The target was the N-terminal MTTase domain of tRNA-2-methylthio-N(6)-dimethylallyladenosine synthase, a tRNA-modifying enzyme, from Thermosynechococcus vestitus.

Target sequence: RRYYITTFGCQMNKADSERMAGILEAMGLELAAEPDEADVLLYNTCTIRDNAEQKLYSYLGRQAKRKHQDPNLTLIVAGCVAQQEGEQLLRRVPEVDLVMGPQYANRLGELLEQVWN

The site comprised a short β-strand and its neighbouring helices and loops, and was engaged by a 70-residue minibinder.

Starting binder sequence: DIFGRAKRSTKREFAKYSDVELYLIFMRKGHLVYLIVPVHYRDKNGNLRESSVTYVYDEKKDIVSFVSKN

This is the structural model for those sequences.
């Protein structure tokens, strides 16, 4: 399986994305060249604001359509948005499998295994 | 607000401890939405601990059920 992480916002999000990439690679996943080649897509965002919110939902909408053709695609939204907007996000994009806050990056592997099982 | 109910129920469960903080993890499996509520707290000996309470929301039945606590 291959992964791709799209990171929005601040320097803290970049550090969390690097940690999550390390966890995914420890699980045996390889970095995809682009999002459309990934089996696991993670969107890491700290806040839904103006342009970031529009971009997030635009990206999720395109991948949700792809997931209908490829049901093995795993969609993850991480970051502060999970704490603030997670319920609304799942209602708007039911194709998202996992929403988690940044403090749970260390549990990404455990949570992914639960999604797959 | 089903997430608010889950948070309030969990907060009540841990009311005897100090420094209690609740978080949310959502996991969708079809029409089931699992709400995992991690709890960070300080036990009676002053040690930092983590527990979690899991609920499941069935979108077809519009029912929230308790699943587990660890």
């Amino acid at each position: 399986r291959r992964y791709y992480i799209t990171t929005f916002g601040c320097q803290m999000n970049k550090a969390d994305s690097e940690r999550m990439a390390g966890i995914l690679e420890a699980m045996g996943l390889e970095l995809a060249a682009e999002p459309d080649e990934a089996d696991v897509l993670l969107y890491n965002t700290c806040t839904i604001r103006d342009n970031a919110e529009q971009k997030l939902y635009s990206y999720l909408g395109r991948q949700a359509k792809r997931k209908h053709q490829d049901p093995n695609l795993t969609l993850i939204v991480a970051g502060c948005v999970a704490q603030q907007e997670g319920e609304q996000l799942l209602r708007r994009v039911p194709e998202v499998d996992l929403v988690m806050g940044p403090q749970y990056a260390n549990r990404l592997g455990e949570l992914l295994e639960q999604v797959w099982n | 607000d089903i997430f608010g109910r889950a948070k309030r129920s969990t907060k009540r469960e841990f009311a005897k401890y100090s420094d209690v903080e609740l978080y949310l993890i959502f996991m969708r499996k079809g029409h089931l939405v699992y709400l995992i509520v991690p709890v960070h707290y300080r036990d009676k000996n002053g040690n930092l601990r983590e527990s979690s309470v899991t609920y499941v929301y069935d979108e077809k039945k519009d029912i929230v059920s308790f699943v587990s606590k660890n």

The binder's first strand paired with the target backbone at Asp97 and Val99, amid nonpolar target residues including Leu90, Leu98, Met100 and Leu111. All structures and binding effects were computed and would require experimental confirmation. Each variant was built on and compared with the current lead, initially the starting design.

## Variant 1: Arg28 to Ile

Binder Arg28, in the first strand, lay against target Pro94, hydrogen-bonded to its backbone and paired with the main chain of Asp97. The predicted effect of mutating it to Ile was weaker binding, and Arg was retained. Ile28 kept the pairing and touched target Leu90 and Asp97, but lost Pro94. An aliphatic side chain cannot donate a hydrogen bond, and the added packing apparently did not compensate.

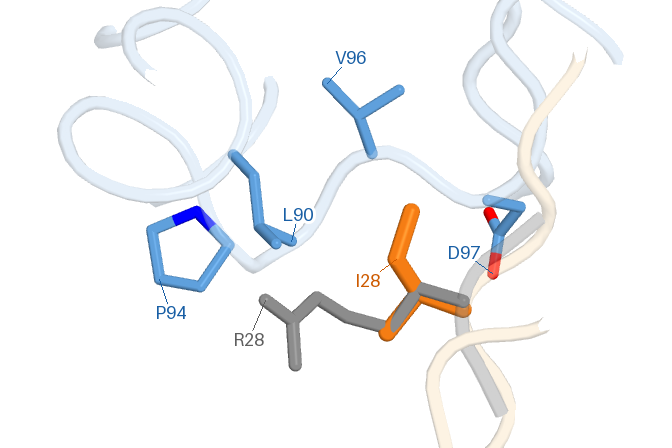
Arg28 to Ile, with the old side chain in gray, the new one in orange, and target Leu90, Pro94, Val96 and Asp97 in blue. Only one of the repeated predictions is pictured each time, with dashes for its possible hydrogen bonds; the text follows the consensus of the predictions, so the two can differ.

## Variant 2: Phe3 to Arg

Binder Phe3, in the first helix, rested against target Glu87. Once Arg replaced it, the binder was expected to grip about as tightly as the current lead, which was kept. Arg3 hydrogen-bonded to the backbone of target Gln84 and, through its own backbone, to Glu87, perhaps offsetting the lost aromatic contact.

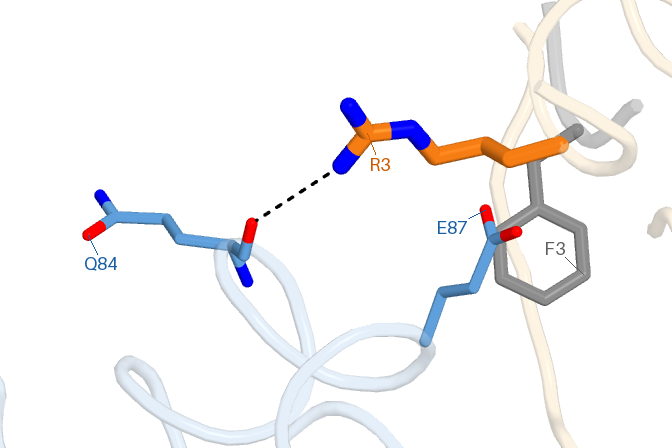
Phe3 to Arg, with target Gln84 and Glu87.

## Variant 3: Met27 to Ile

Binder Met27, in the first strand, contacted target Leu98, Leu111, Gln114 and Val115. The Ile variant was predicted to associate slightly more readily and became the current lead. Ile27 covered the same patch except for Leu111. The gain may therefore have reflected the preference of β-branched residues for strands rather than added contact.

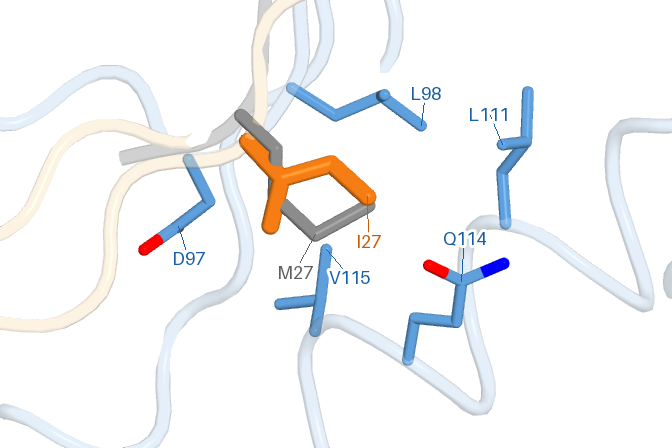
Met27 to Ile, with target Leu98, Leu111, Gln114 and Val115.

## Variant 4: Tyr23 to Phe

Binder Tyr23, in the first strand, lay against the target loop residues Gln103 and Tyr104. With Phe in its place, computed affinity stayed about level, and the mutation was not adopted. Phe23 made the same contacts, suggesting that the hydroxyl contributed little, while binder His40 lost its hydrogen bond to target Tyr104.

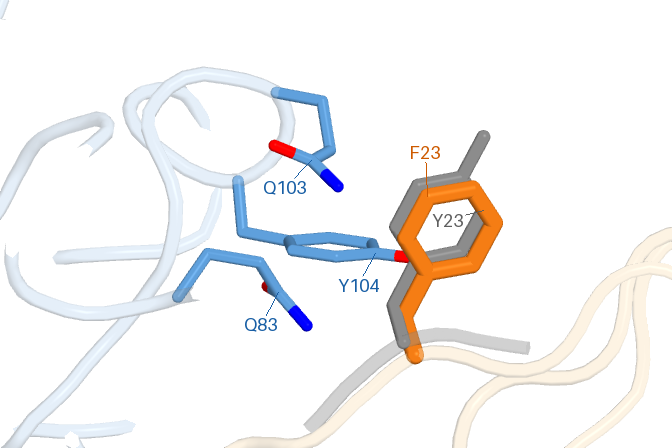
Tyr23 to Phe, with target Gln83, Gln103 and Tyr104.

## Variant 5: Asp1 to Asn

The binder's N-terminal Asp1 placed a negative charge near the likewise acidic target Glu87. Mutation to Asn left predicted binding neither stronger nor weaker, and the current lead stood. Asn1 rested against Glu87, which gained hydrogen bonds from the backbone of binder Ile2 and Phe3. Any relief of repulsion may have been offset by lost packing at target Leu98 and Val115.

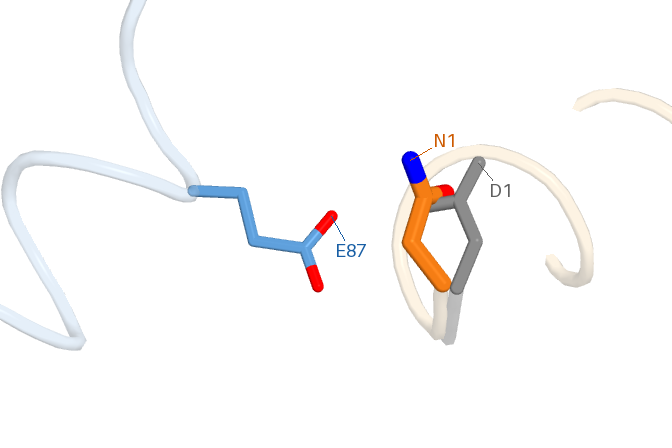
Asp1 to Asn, with target Glu87.

## Variant 6: Phe26 to Ile

Binder Phe26, in the first strand, covered target Gly86, Leu90 and Val99 and paired with the Val99 backbone. Once Ile was substituted, the modelled binder held about as tightly as the current lead, and Phe was kept. Ile26 preserved all these interactions, implying that an aliphatic group could serve this nonpolar surface as well as a ring.

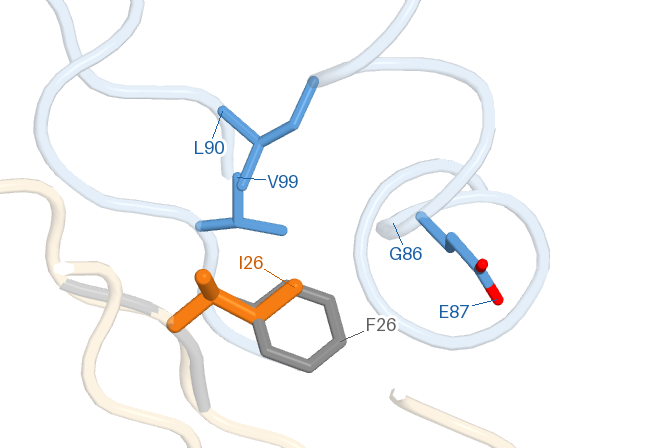
Phe26 to Ile, with target Gly86, Glu87, Leu90 and Val99.

## Variant 7: Tyr23 to His

Binder Tyr23, still against target Gln103 and Tyr104, was mutated to His. This variant was computed to associate about as readily as the current lead and was set aside. The smaller, polar ring retained the packing and hydrogen-bonded to Gln103, and the binder's N-terminal backbone bonded to target Glu87. Losses elsewhere, including the bond from binder His40 to Tyr104, possibly cancelled these gains.

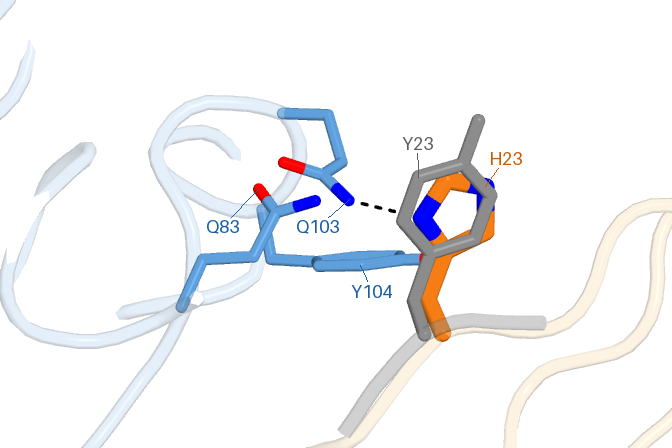
Tyr23 to His, with target Gln83, Gln103 and Tyr104.

## Variant 8: Tyr23 to Asp

Mutating binder Tyr23 to Asp replaced the ring beside target Gln103 and Tyr104 with a short acidic group. With this mutation, predicted affinity was essentially unchanged, and the current lead remained. Asp23 hydrogen-bonded to target Gln83 and Gln103 and still touched Tyr104, although the bond from binder His40 was again lost. The polar glutamines probably allowed hydrogen bonding to substitute for ring packing.

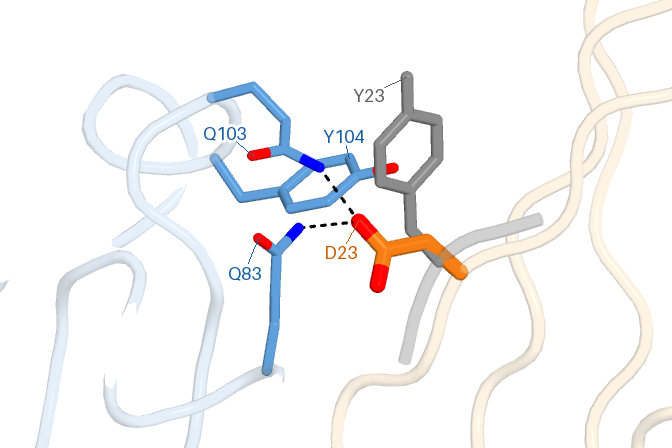
Tyr23 to Asp, with target Gln83, Gln103 and Tyr104.

## Variant 9: Ile2 to Val, Lys11 to Glu and Tyr23 to Phe

In the binder, Ile2 in the N-terminal loop only grazed target Glu87, Lys11 in the first helix had no persistent target contact, and Tyr23 lay against target Gln103 and Tyr104. The predicted effect of mutating them to Val, Glu and Phe, respectively, was slightly stronger binding, and all were carried into the current lead. The contacts were essentially unchanged and did not explain the gain. Tyr23 to Phe had been neutral alone, and no single mutation could be credited.

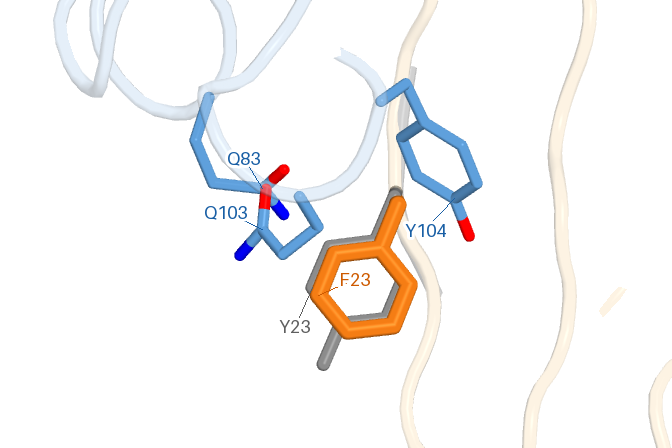
The Tyr23 to Phe mutation of this variant, with target Gln83, Gln103 and Tyr104.

## Variant 10: Asp1 to Ser

Binder Asp1 now made only marginal contact with target Glu87. Once it was mutated to Ser, the expected grip roughly matched that of the current lead, and Asp was retained. Ser1 stayed peripheral, while the backbone of binder Val2 and Phe3 hydrogen-bonded to Glu87. As with Asn, removing this charge seemed to matter little, perhaps because a chain end moves freely.

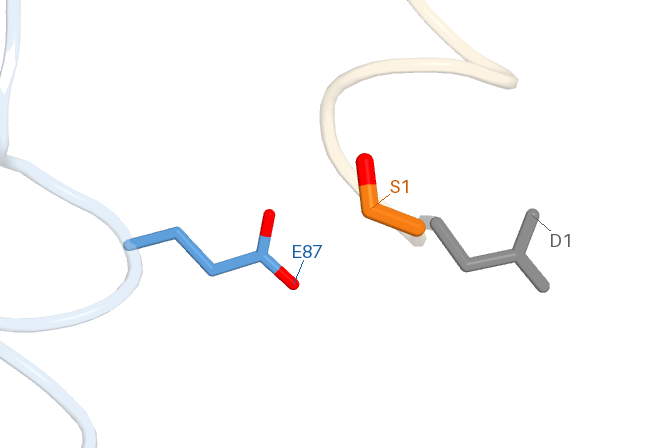
Asp1 to Ser, with target Glu87.

## Variant 11: His40 to Leu

Binder His40, in the second strand, hydrogen-bonded to target Tyr104. The Leu variant was predicted to associate about as readily as the current lead and was not carried forward. Leu40 made no lasting target contact, and hydrogen bonds to target Gln83 and Asn117 also lapsed, while binder Glu50 formed a salt bridge with target Arg107. Either the lost bonds contributed little or the salt bridge compensated.

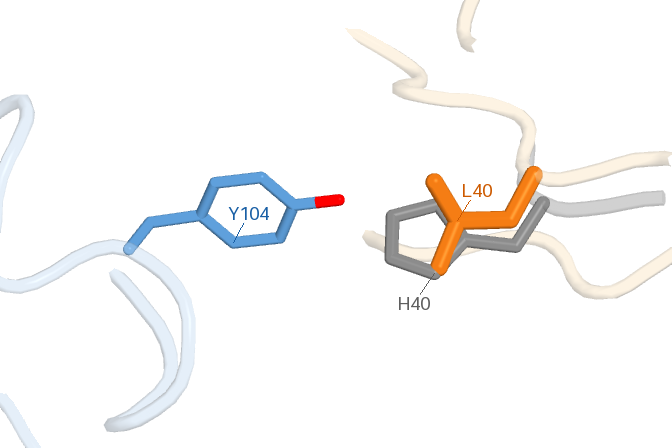
His40 to Leu, with target Tyr104.

## Variant 12: Val37 to Ile

Binder Val37, in the second strand, had no sustained contact with the target. With its mutation to Ile, computed affinity rose, and the variant became the current lead. Ile37 also stayed off the interface, and the only new interaction joined the backbone of binder Val2 to target Glu87. Contacts at the mutated position thus offered no explanation, although the larger side chain may have improved packing within the binder.

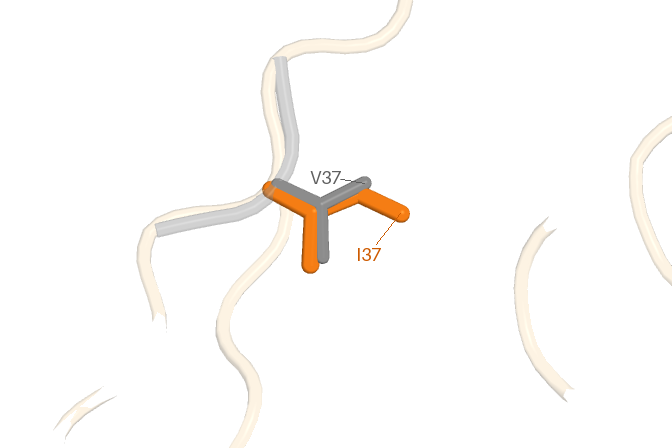
Val37 to Ile, with no target residue near enough to be drawn.

## Variant 13: Ile36 to Leu

Binder Ile36, also in the second strand, brushed target Leu111 and Gln114. Mutation to Leu had no appreciable effect on predicted binding, and the current lead was kept. Leu36 was equally peripheral, although binder Lys29 gained contact with target Val115. Exchanging nonpolar isomers at the rim probably altered little of the buried surface.

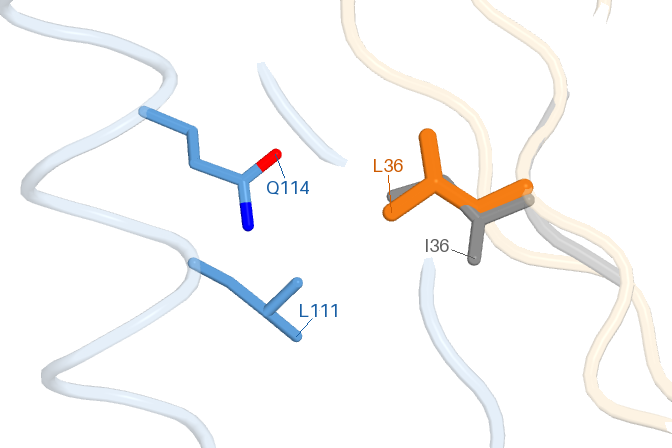
Ile36 to Leu, with target Leu111 and Gln114.

## Variant 14: Lys7 to Val, Phe23 to His and Leu24 to Lys

In the binder, Lys7 in the first helix lightly touched target Glu87, Phe23 lay against target Gln103 and Tyr104, and the Leu24 backbone hydrogen-bonded to target Gln83. Once they became Val, His and Lys, respectively, the binder was expected to grip slightly more loosely than the current lead, and none was adopted. His23 kept the packing and added hydrogen bonds to Gln83 and Gln103. However, Val7 left the interface, Lys24 made only glancing contacts, and the backbone bonds from binder positions 22 and 24 to Gln83 disappeared. Their loss may have contributed, but the mutations were not separated here, and His23 had been tolerated in an earlier lead.

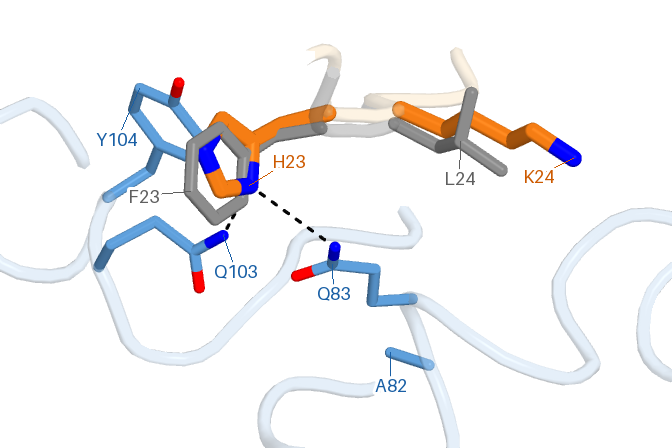
Phe23 to His and Leu24 to Lys, with target Ala82, Gln83, Gln103 and Tyr104.

## Variant 15: Phe26 to Asn

Binder Phe26 now contacted target Gly86, Glu87, Leu90 and Val99 and remained paired with the Val99 backbone. The Asn variant was predicted to associate far less readily than the current lead and was rejected. Asn26 kept the pairing but packed only against Leu90, and the binder's backbone bonds to target Gln83 and Glu87 were lost. Since Ile had been tolerated, the likely cause was the loss of nonpolar bulk rather than of aromaticity.

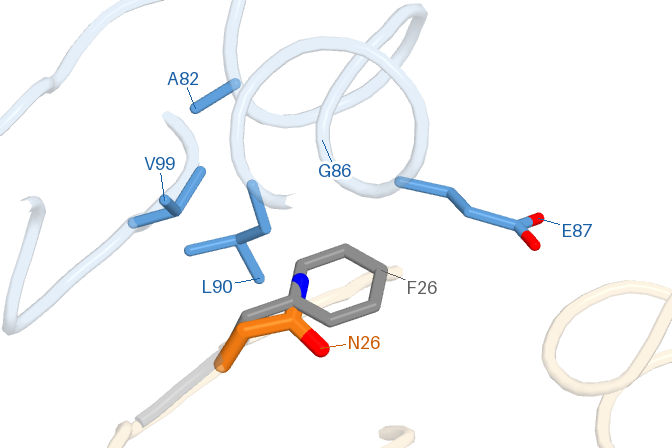
Phe26 to Asn, with target Ala82, Gly86, Glu87, Leu90 and Val99.

## Final design and target preferences

The best design was variant 12, which carried Ile2 to Val, Lys11 to Glu, Tyr23 to Phe, Met27 to Ile and Val37 to Ile. Its interface was modelled with confidence, and its predicted binding was far better than that of the starting design.

Final binder sequence: DVFGRAKRSTEREFAKYSDVELFLIFIRKGHLVYLIIPVHYRDKNGNLRESSVTYVYDEKKDIVSFVSKN

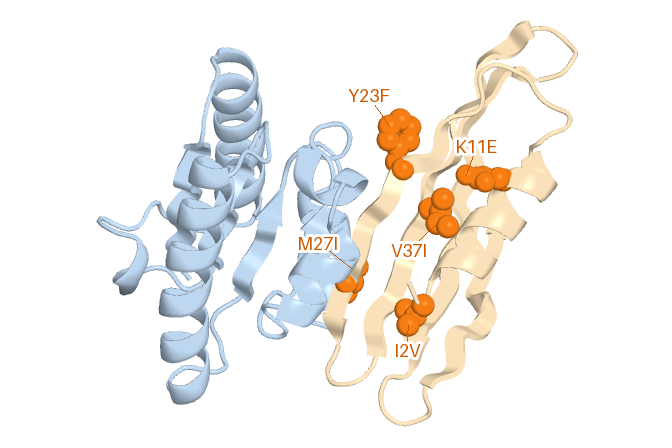
The final complex, with the target in pale blue, the binder in pale orange and side chains differing from the start as orange spheres.

The predictions favored a binder strand paired with target Asp97 and Val99 through positions 28 and 26, with backbone bonds to target Gln83 from positions 22 and 24. Along it, they favored a bulky nonpolar residue at 26 (Phe or Ile), Ile slightly over Met at 27, and Arg at 28 reaching target Pro94. Binder Ile25 against target Met100, Tyr104 and Leu111, Lys29 against the target backbone, and Pro38 against Tyr104 also formed the interface but were never varied. Behind it, Ile was preferred to Val at binder position 37.

Binder positions 1, 3, 23, 36 and 40 tolerated the single mutations tested, and extra hydrogen bonds there brought no clear predicted benefit. The predictions argued against exchanging Arg28 for an aliphatic residue and, most strongly, against a small polar side chain at position 26.